# Fitting a minibinder to the major head protein

How does a small protein grip a surface where greasy side chains, charged groups and backbone hydrogen-bonding sites lie side by side? Covering the greasy parts is generally favorable, but every polar group stripped of water needs a new partner. This is the problem that a site on the major head protein poses for an 85-residue minibinder.

Target sequence: MKVTYREFGSGINVVSNEHFVAIPYHVDFSKVTEIAYGEVKVVKAGTPMAKNGIKATVTEGKSNAIGILMHDVYDDNPNTSLIVHGFVDKTKAEKNTGETYDEATLAALPMIQLL

Starting binder: SLFTVEESIIEHAGDTYREWVFIKKSDDSIRLNMTYNIDDPNPILLAALFDKKTGTLRYIQVTVDPDEIVPSAYEAAEDIIRQYQ

A model of the two together, with the target as the first chain:
């Protein structure tokens, strides 16, 4: 029985403690415009994400977020992890994304607390 | 054995996931969460290791044969946790 390993995720960690549930998640970079460097696209740790692999949006006061990215994701490895239960460091996450969490987003993520 | 283990089923956003939490017996600051999507015919086994002493979180994609995912998860947990003293 042979397993192989690929370690990923570096830099900022927005998870506040060891009590979390993270799920496998695939980022769809086809709609991503943010560039980290050169032509490499990025989606930043702390970004609320929808089921379809894209950044969550708020429509008529309701968010389609299902979780928050735990680390910065680059387009050379779109397979990543998404926190769905647990505790997120609000200050680190908002600093990293440059955005704040609104009430609609928090309402869509009742198993995540900002600390 | 090197660790204790608890298994759970997570239903989220219309999918079902299996999660294991492995905790090193000799050092409970080493906690490894391992998760895969049961509904995916070709799952990736996601491992996330939190080290409480350093506050660090490691993410490891474990490539497995889908027919061997349970024994592969235990093999991966042993390999990963053995790296810590």
């Amino acid at each position: 029985m042979k397993v192989t390993y690929r370690e990923f995720g570096s830099g900022i960690n927005v998870v506040s403690n060891e009590h979390f549930v993270a799920i496998p998640y695939h980022v769809d970079f086809s709609k991503v415009t943010e560039i980290a460097y050169g032509e490499v696209k990025v989606v930043k740790a702390g970004t609320p994400m929808a089921k379809n692999g894209i950044k969550a949006t708020v429509t008529e006061g309701k968010s389609n977020a299902i979780g928050i990215l735990m680390h910065d994701v680059y387009d050379d490895n779109p397979n990543t992890s998404l926190i769905v239960h647990g505790f997120v460091d609000k200050t680190k996450a908002e600093k990293n994304t440059g955005e704040t969490y609104d009430e609609a987003t928090l309402a869509a993520l009742p198993m995540i607390q900002l600390l | 054995s090197l660790f204790t283990v608890e298994e759970s089923i997570i239903e989220h956003a219309g999918d079902t996931y299996r999660e294991w939490v492995f905790i090193k017996k000799s050092d409970d600051s080493i906690r490894l969460n391992m998760t895969y999507n049961i509904d995916d015919p070709n799952p990736i086994l996601l491992a996330a290791l939190f080290d409480k002493k350093t506050g660090t979180l490691r993410y490891i994609q474990v490539t497995v044969d889908p027919d061997e995912i349970v024994p592969s998860a235990y093999e991966a947990a042993e390999d990963i946790i053995r790296q810590y003293q």

However plausible, the structures and binding effects here are predictions, not measurements. Each step mutates the working design, meaning the best variant so far, and is compared with it. Target residues are always identified as such, and all others belong to the binder.

## Step 1: H12F

Problem: What happens when H12F puts a nonpolar ring on the first strand?

Solution: Computed binding goes down sharply. H12 hydrogen-bonds to the backbone of target I66 and rests against target I66 and V84. Phenylalanine keeps that packing and adds target I23, but its ring cannot form the bond, which probably explains the loss.

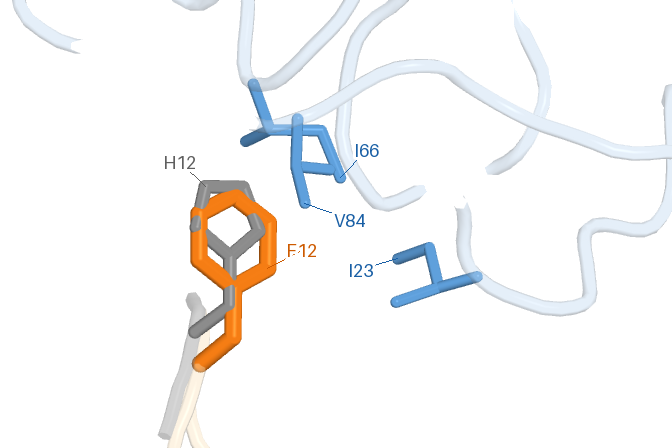
H12F beside target I23, I66 and V84, with the old side chain gray, the new one orange and target residues blue. Dashes in these pictures mark polar contacts in a single prediction; a bond that most other predictions lack is treated as absent in the text.

## Step 2: L46R

Problem: How does L46R, a positive charge on the fourth strand, fare?

Solution: It ranks about the same and is not kept. Leucine touches target F8, A22, I23, P24 and S81, whereas arginine retains only target P24. The contacts do not explain why this costs so little.

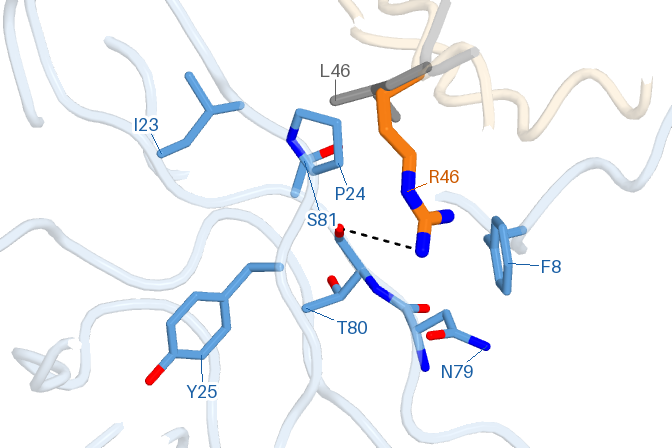
L46R near target F8, I23, P24 and S81.

## Step 3: Y17W+R58I+A76F

Problem: What comes of Y17W+R58I+A76F, which makes the second strand, fifth strand and helix more hydrophobic?

Solution: The combination is predicted to improve binding and becomes the working design. W17 covers target I23 and P24, as tyrosine does. I58 gives up arginine's salt bridge to target E7 and only grazes target F8, while F76 has no stable partner in place of alanine's contact with target Y5. Elsewhere, D15 gains a salt bridge to target K51. No single mutation can take the credit.

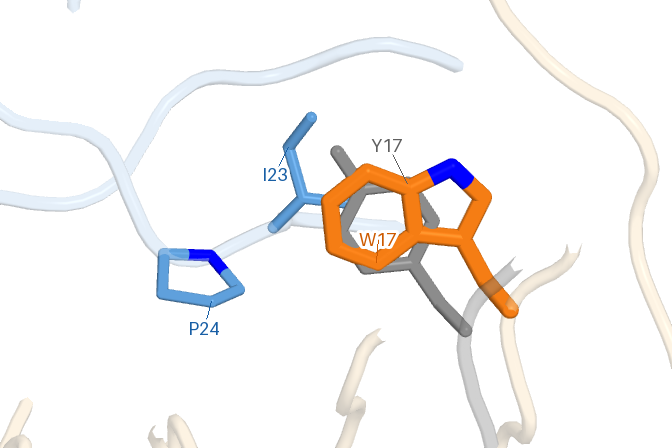
Y17W with target I23 and P24.

## Step 4: H12Y+L57F+I60F

Problem: How do the larger rings of H12Y+L57F+I60F suit the first and fifth strands?

Solution: By the model, this variant is far less likely to bind. In the working design, H12 bonds to the backbone of target I66, L57 meets target N13, F20, M70 and H71, and I60 meets target Y5 and F8. The variant cannot be placed reliably, so its contacts are unknown.

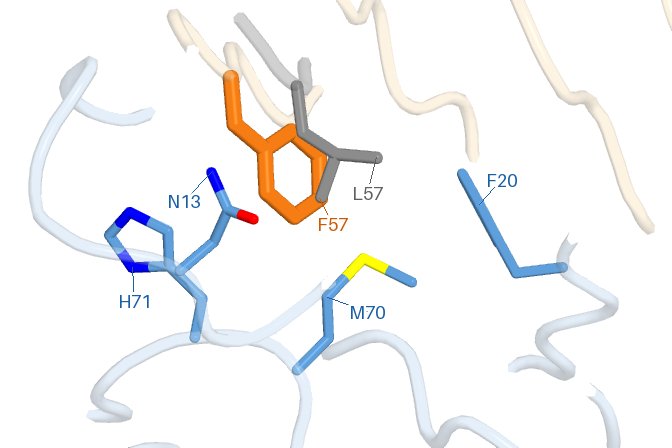
L57F with target N13, F20, M70 and H71.

## Step 5: L46V

Problem: What if L46V shortens this fourth-strand side chain but keeps it nonpolar?

Solution: It ranks far lower. Leucine lies against target A22, I23, P24 and S81, but valine yields no dependable arrangement. Since arginine is tolerated, the position may need reach, or no branching next to the backbone, more than hydrophobicity.

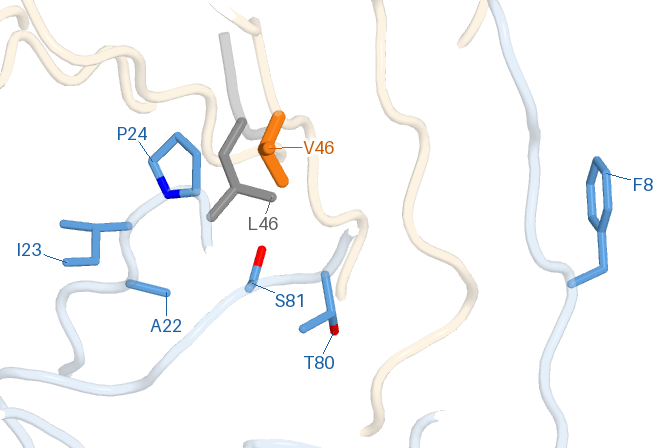
L46V among target A22, I23, P24 and S81.

## Step 6: L46I+Y59S+T63D

Problem: Where does L46I+Y59S+T63D, spanning the fourth and fifth strands, rank?

Solution: It underperforms badly in silico, and the binder shifts on the target. I46 keeps only target P24. Residue 59 leaves target F8, H71, T80 and S81 for target Y5. D63 replaces threonine's glancing contacts with packing against target M1 and V3 and a bond to the backbone of target K2. Isoleucine branches like valine, but the blame cannot be assigned.

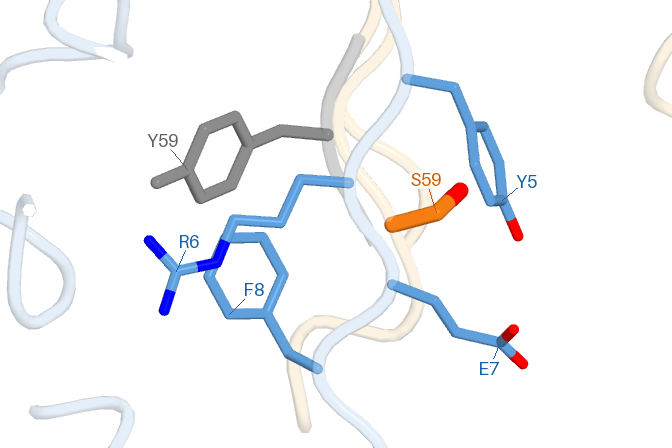
Y59S near target Y5, R6, E7 and F8, with the old binder laid onto the new pose.

## Step 7: D15Y+V62F+V64W

Problem: What does D15Y+V62F+V64W do by adding aromatics to two strands and a loop?

Solution: Computed binding goes down. Y15 touches target K51 but lacks aspartate's salt bridge to it. F62 meets target V3 just as valine does, and residue 64 goes from brushing target K2 to resting on target M1. The lost charge pair is a plausible cause, though it is not tested alone.

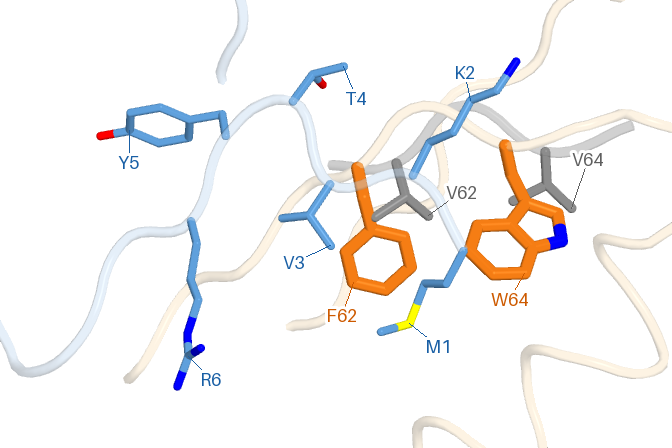
V62F+V64W alongside target M1 through R6.

## Step 8: H12D

Problem: How does H12D, a short acidic side chain on the first strand, compare?

Solution: It is predicted to impair binding severely. Histidine bonds to the backbone of target I66 and touches target V84, while aspartate gives no trustworthy placement. Taken with H12F, this suggests that neither a ring nor polarity suffices alone.

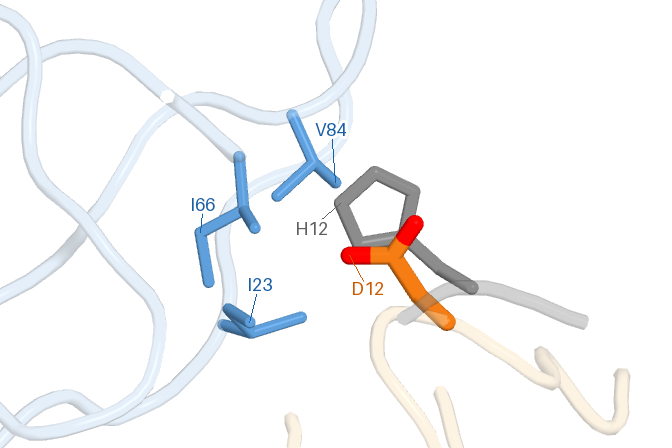
H12D with target I23, I66 and V84.

## Step 9: K52E

Problem: What follows when K52E reverses a charge in a loop?

Solution: The variant ranks much lower. Lysine forms a salt bridge with target E18, whereas glutamate hydrogen-bonds to target H19 instead. R31 and F50 also lose their packing against target E18, so repulsion between like charges probably unsettles the whole patch.

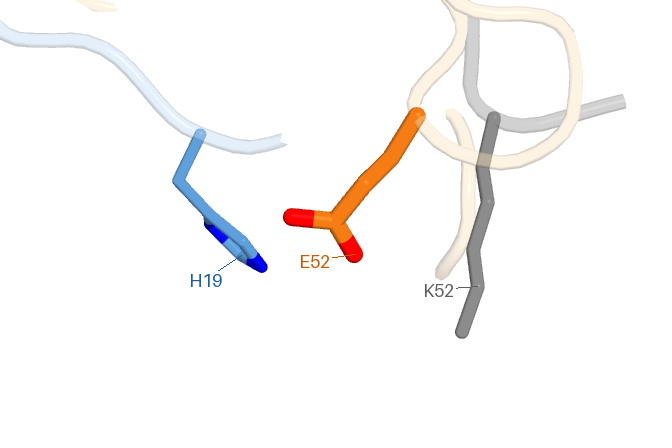
K52E beside target H19, with the old binder laid onto the new pose.

## Step 10: I60W

Problem: How does the fifth strand respond to the larger side chain of I60W?

Solution: Computed binding goes down steeply. Isoleucine sits against target Y5 and F8. Tryptophan instead reaches target E7, H71 and T80, bonding to the histidine, while L57 loses target N13, F20 and H71. The ring seems to gain its contacts at a neighbor's expense.

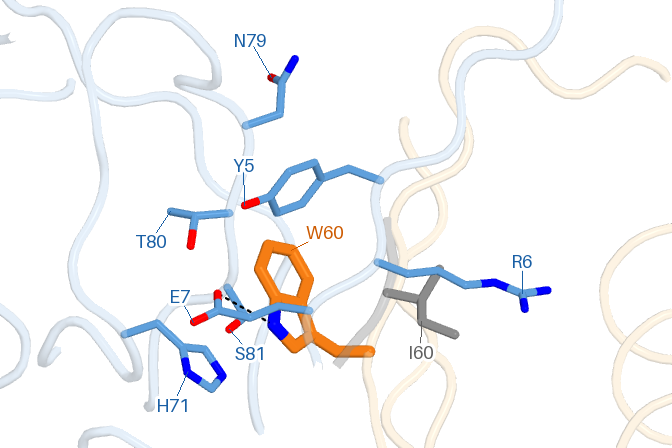
I60W near target Y5, E7, H71 and T80.

## Step 11: Y59S

Problem: What does Y59S do alone, removing a fifth-strand ring but keeping a hydroxyl?

Solution: It outperforms the working design in silico and is carried forward. Tyrosine contacts target F8, H71, T80 and S81, bonding to the threonine. Serine hydrogen-bonds to target H71 and S81, suggesting that a compact polar group fits these partners better. The result of step 6 evidently depends on the accompanying mutations.

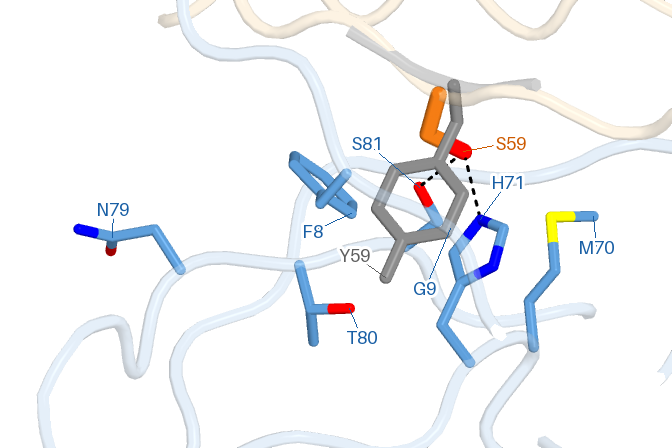
Y59S among target F8, H71, T80 and S81.

## Step 12: N33V

Problem: What if N33V swaps a third-strand amide for a nonpolar branch?

Solution: The model makes binding much less likely. Asparagine leans on target F20, but valine finds no lasting contact, and E19 and R31 lose their packing against target V21 and E18, respectively. The amide may help seat this part of the sheet.

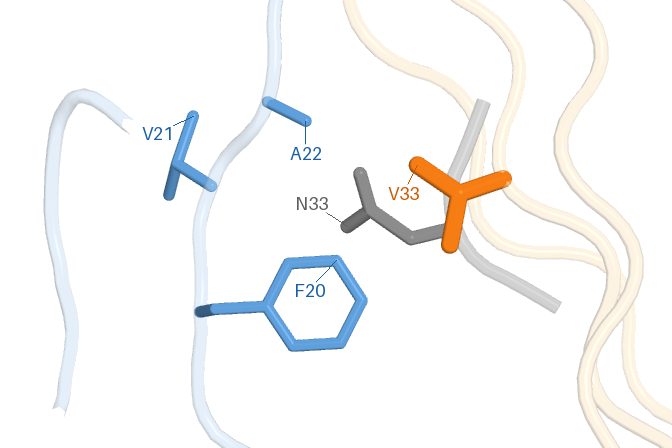
N33V beside target F20, V21 and A22.

## Step 13: S59N

Problem: How does S59N, a somewhat longer polar group on the fifth strand, perform?

Solution: Computed binding is essentially unchanged, so serine stays. Asparagine preserves the bonds to target H71 and S81 and adds packing and backbone pairing with target F8, while G55 loses a bond to target N13. Either small polar residue appears to serve.

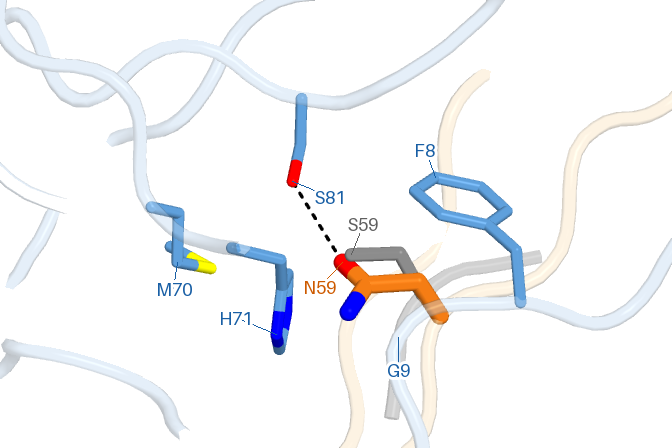
S59N with target F8, H71 and S81.

## Step 14: E19L+Q61N+E75Y

Problem: What results when E19L+Q61N+E75Y removes charges from the second strand and helix and shortens a fifth-strand amide?

Solution: It underperforms heavily in silico. Beforehand, E19 touches target V21, Q61 meets target N79 and bonds to the backbone of target T80, and E75 skims target M1. Afterward no convincing complex emerges, leaving the cause unresolved.

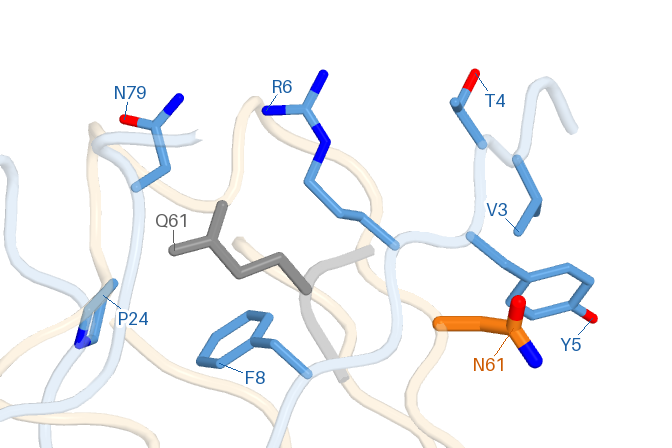
Q61N near target R6, F8 and N79, with the variant laid onto the earlier design's pose.

## Step 15: G14V

Problem: What changes when G14V gives a loop glycine a side chain?

Solution: It ranks far lower. Glycine scarcely reaches target K51, and the valine variant has no reliable placement. Contacts reveal little here, but the loop may need glycine's small size or unusual backbone angles.

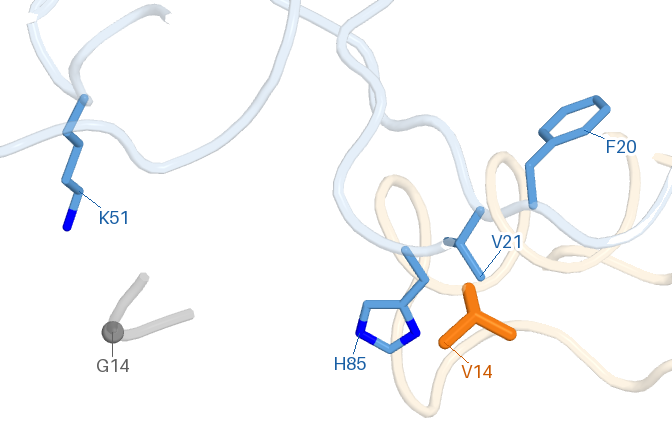
G14V near target V21, K51 and H85, with the variant laid onto the earlier design's pose.

## Step 16: W17Y

Problem: What happens when W17Y restores the second strand's original tyrosine?

Solution: The ranking hardly moves, and tryptophan stays. Tyrosine keeps target I23 but loses target P24. Either ring seems adequate, which hints that the gain in step 3 owes more to the other mutations.

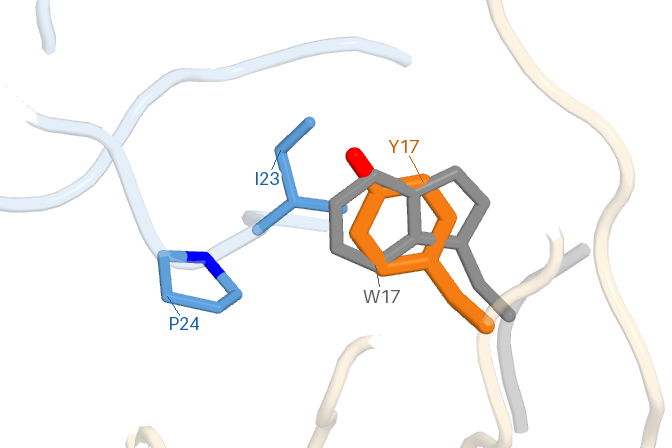
W17Y beside target I23 and P24.

## Step 17: S72Y

Problem: What is the effect of S72Y, an added ring on the helix?

Solution: Predicted binding stays about level, and the mutation is not kept. Serine only brushes target M1, whereas tyrosine lies against target M1 and V3. Extra contact with a possibly mobile chain end may be worth little.

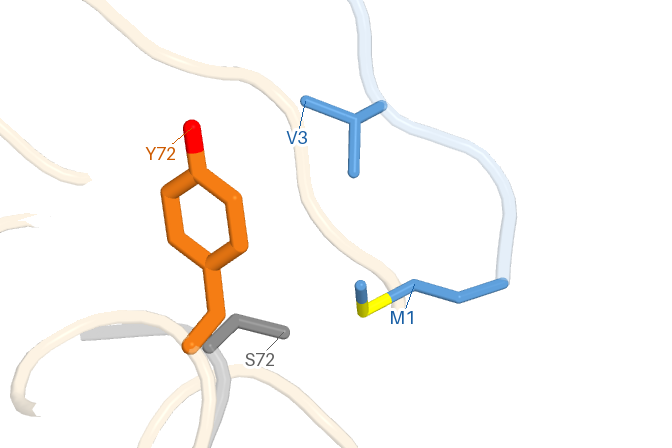
S72Y with target M1 and V3.

## Step 18: A48H

Problem: How does A48H, replacing a fourth-strand methyl with a polar ring, fare?

Solution: Computed binding goes up, and the mutation is kept. Alanine touches only target F20. Histidine retains that contact, reaches target M70 and hydrogen-bonds to target S81. It probably fills spare room while satisfying a polar partner.

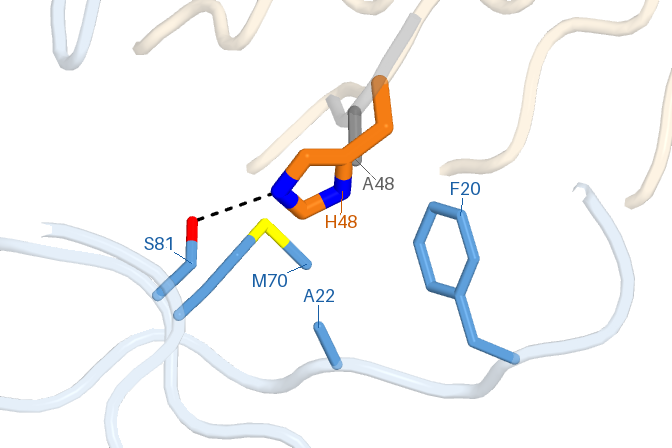
A48H among target F20, A22, M70 and S81.

## What this target wants

The best design overall carries Y17W+A48H+R58I+Y59S+A76F. It ranks far higher than the start, and its interface is predicted with confidence.

Final binder: SLFTVEESIIEHAGDTWREWVFIKKSDDSIRLNMTYNIDDPNPILLAHLFDKKTGTLISIQVTVDPDEIVPSAYEFAEDIIRQYQ

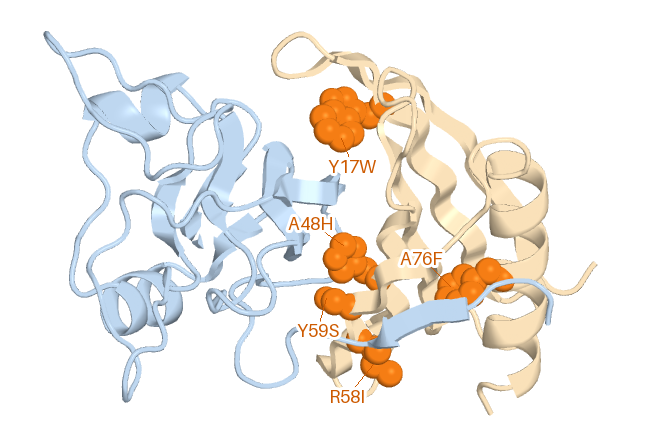
The final complex, with the target pale blue, the binder pale orange and side chains that differ from the start as orange spheres.

The predictions favor a binder that engages the target's backbone. The main chain of S59, Q61 and T63 pairs with target F8, R6 and T4, while the side chains of R31, N33 and T35 bond to the backbone of target E18, F20 and A22.

Around that framework, they favor histidines that both pack and hydrogen-bond, at 12 near target I66 and V84 and at 48 near target F20, M70 and S81. Position 59 suits a small polar residue facing target H71, and 52 a positive charge facing target E18. Leucine or arginine serves at 46, tryptophan or tyrosine at 17, and isoleucine at 60 against target Y5.

They disfavor valine at 14, 33 or 46, tryptophan at 60, glutamate at 52, and phenylalanine or aspartate at 12. Added bulk alone brings no reliable predicted gain, and the single mutations that rank higher both place a hydrogen-bonding group beside a polar partner on the target.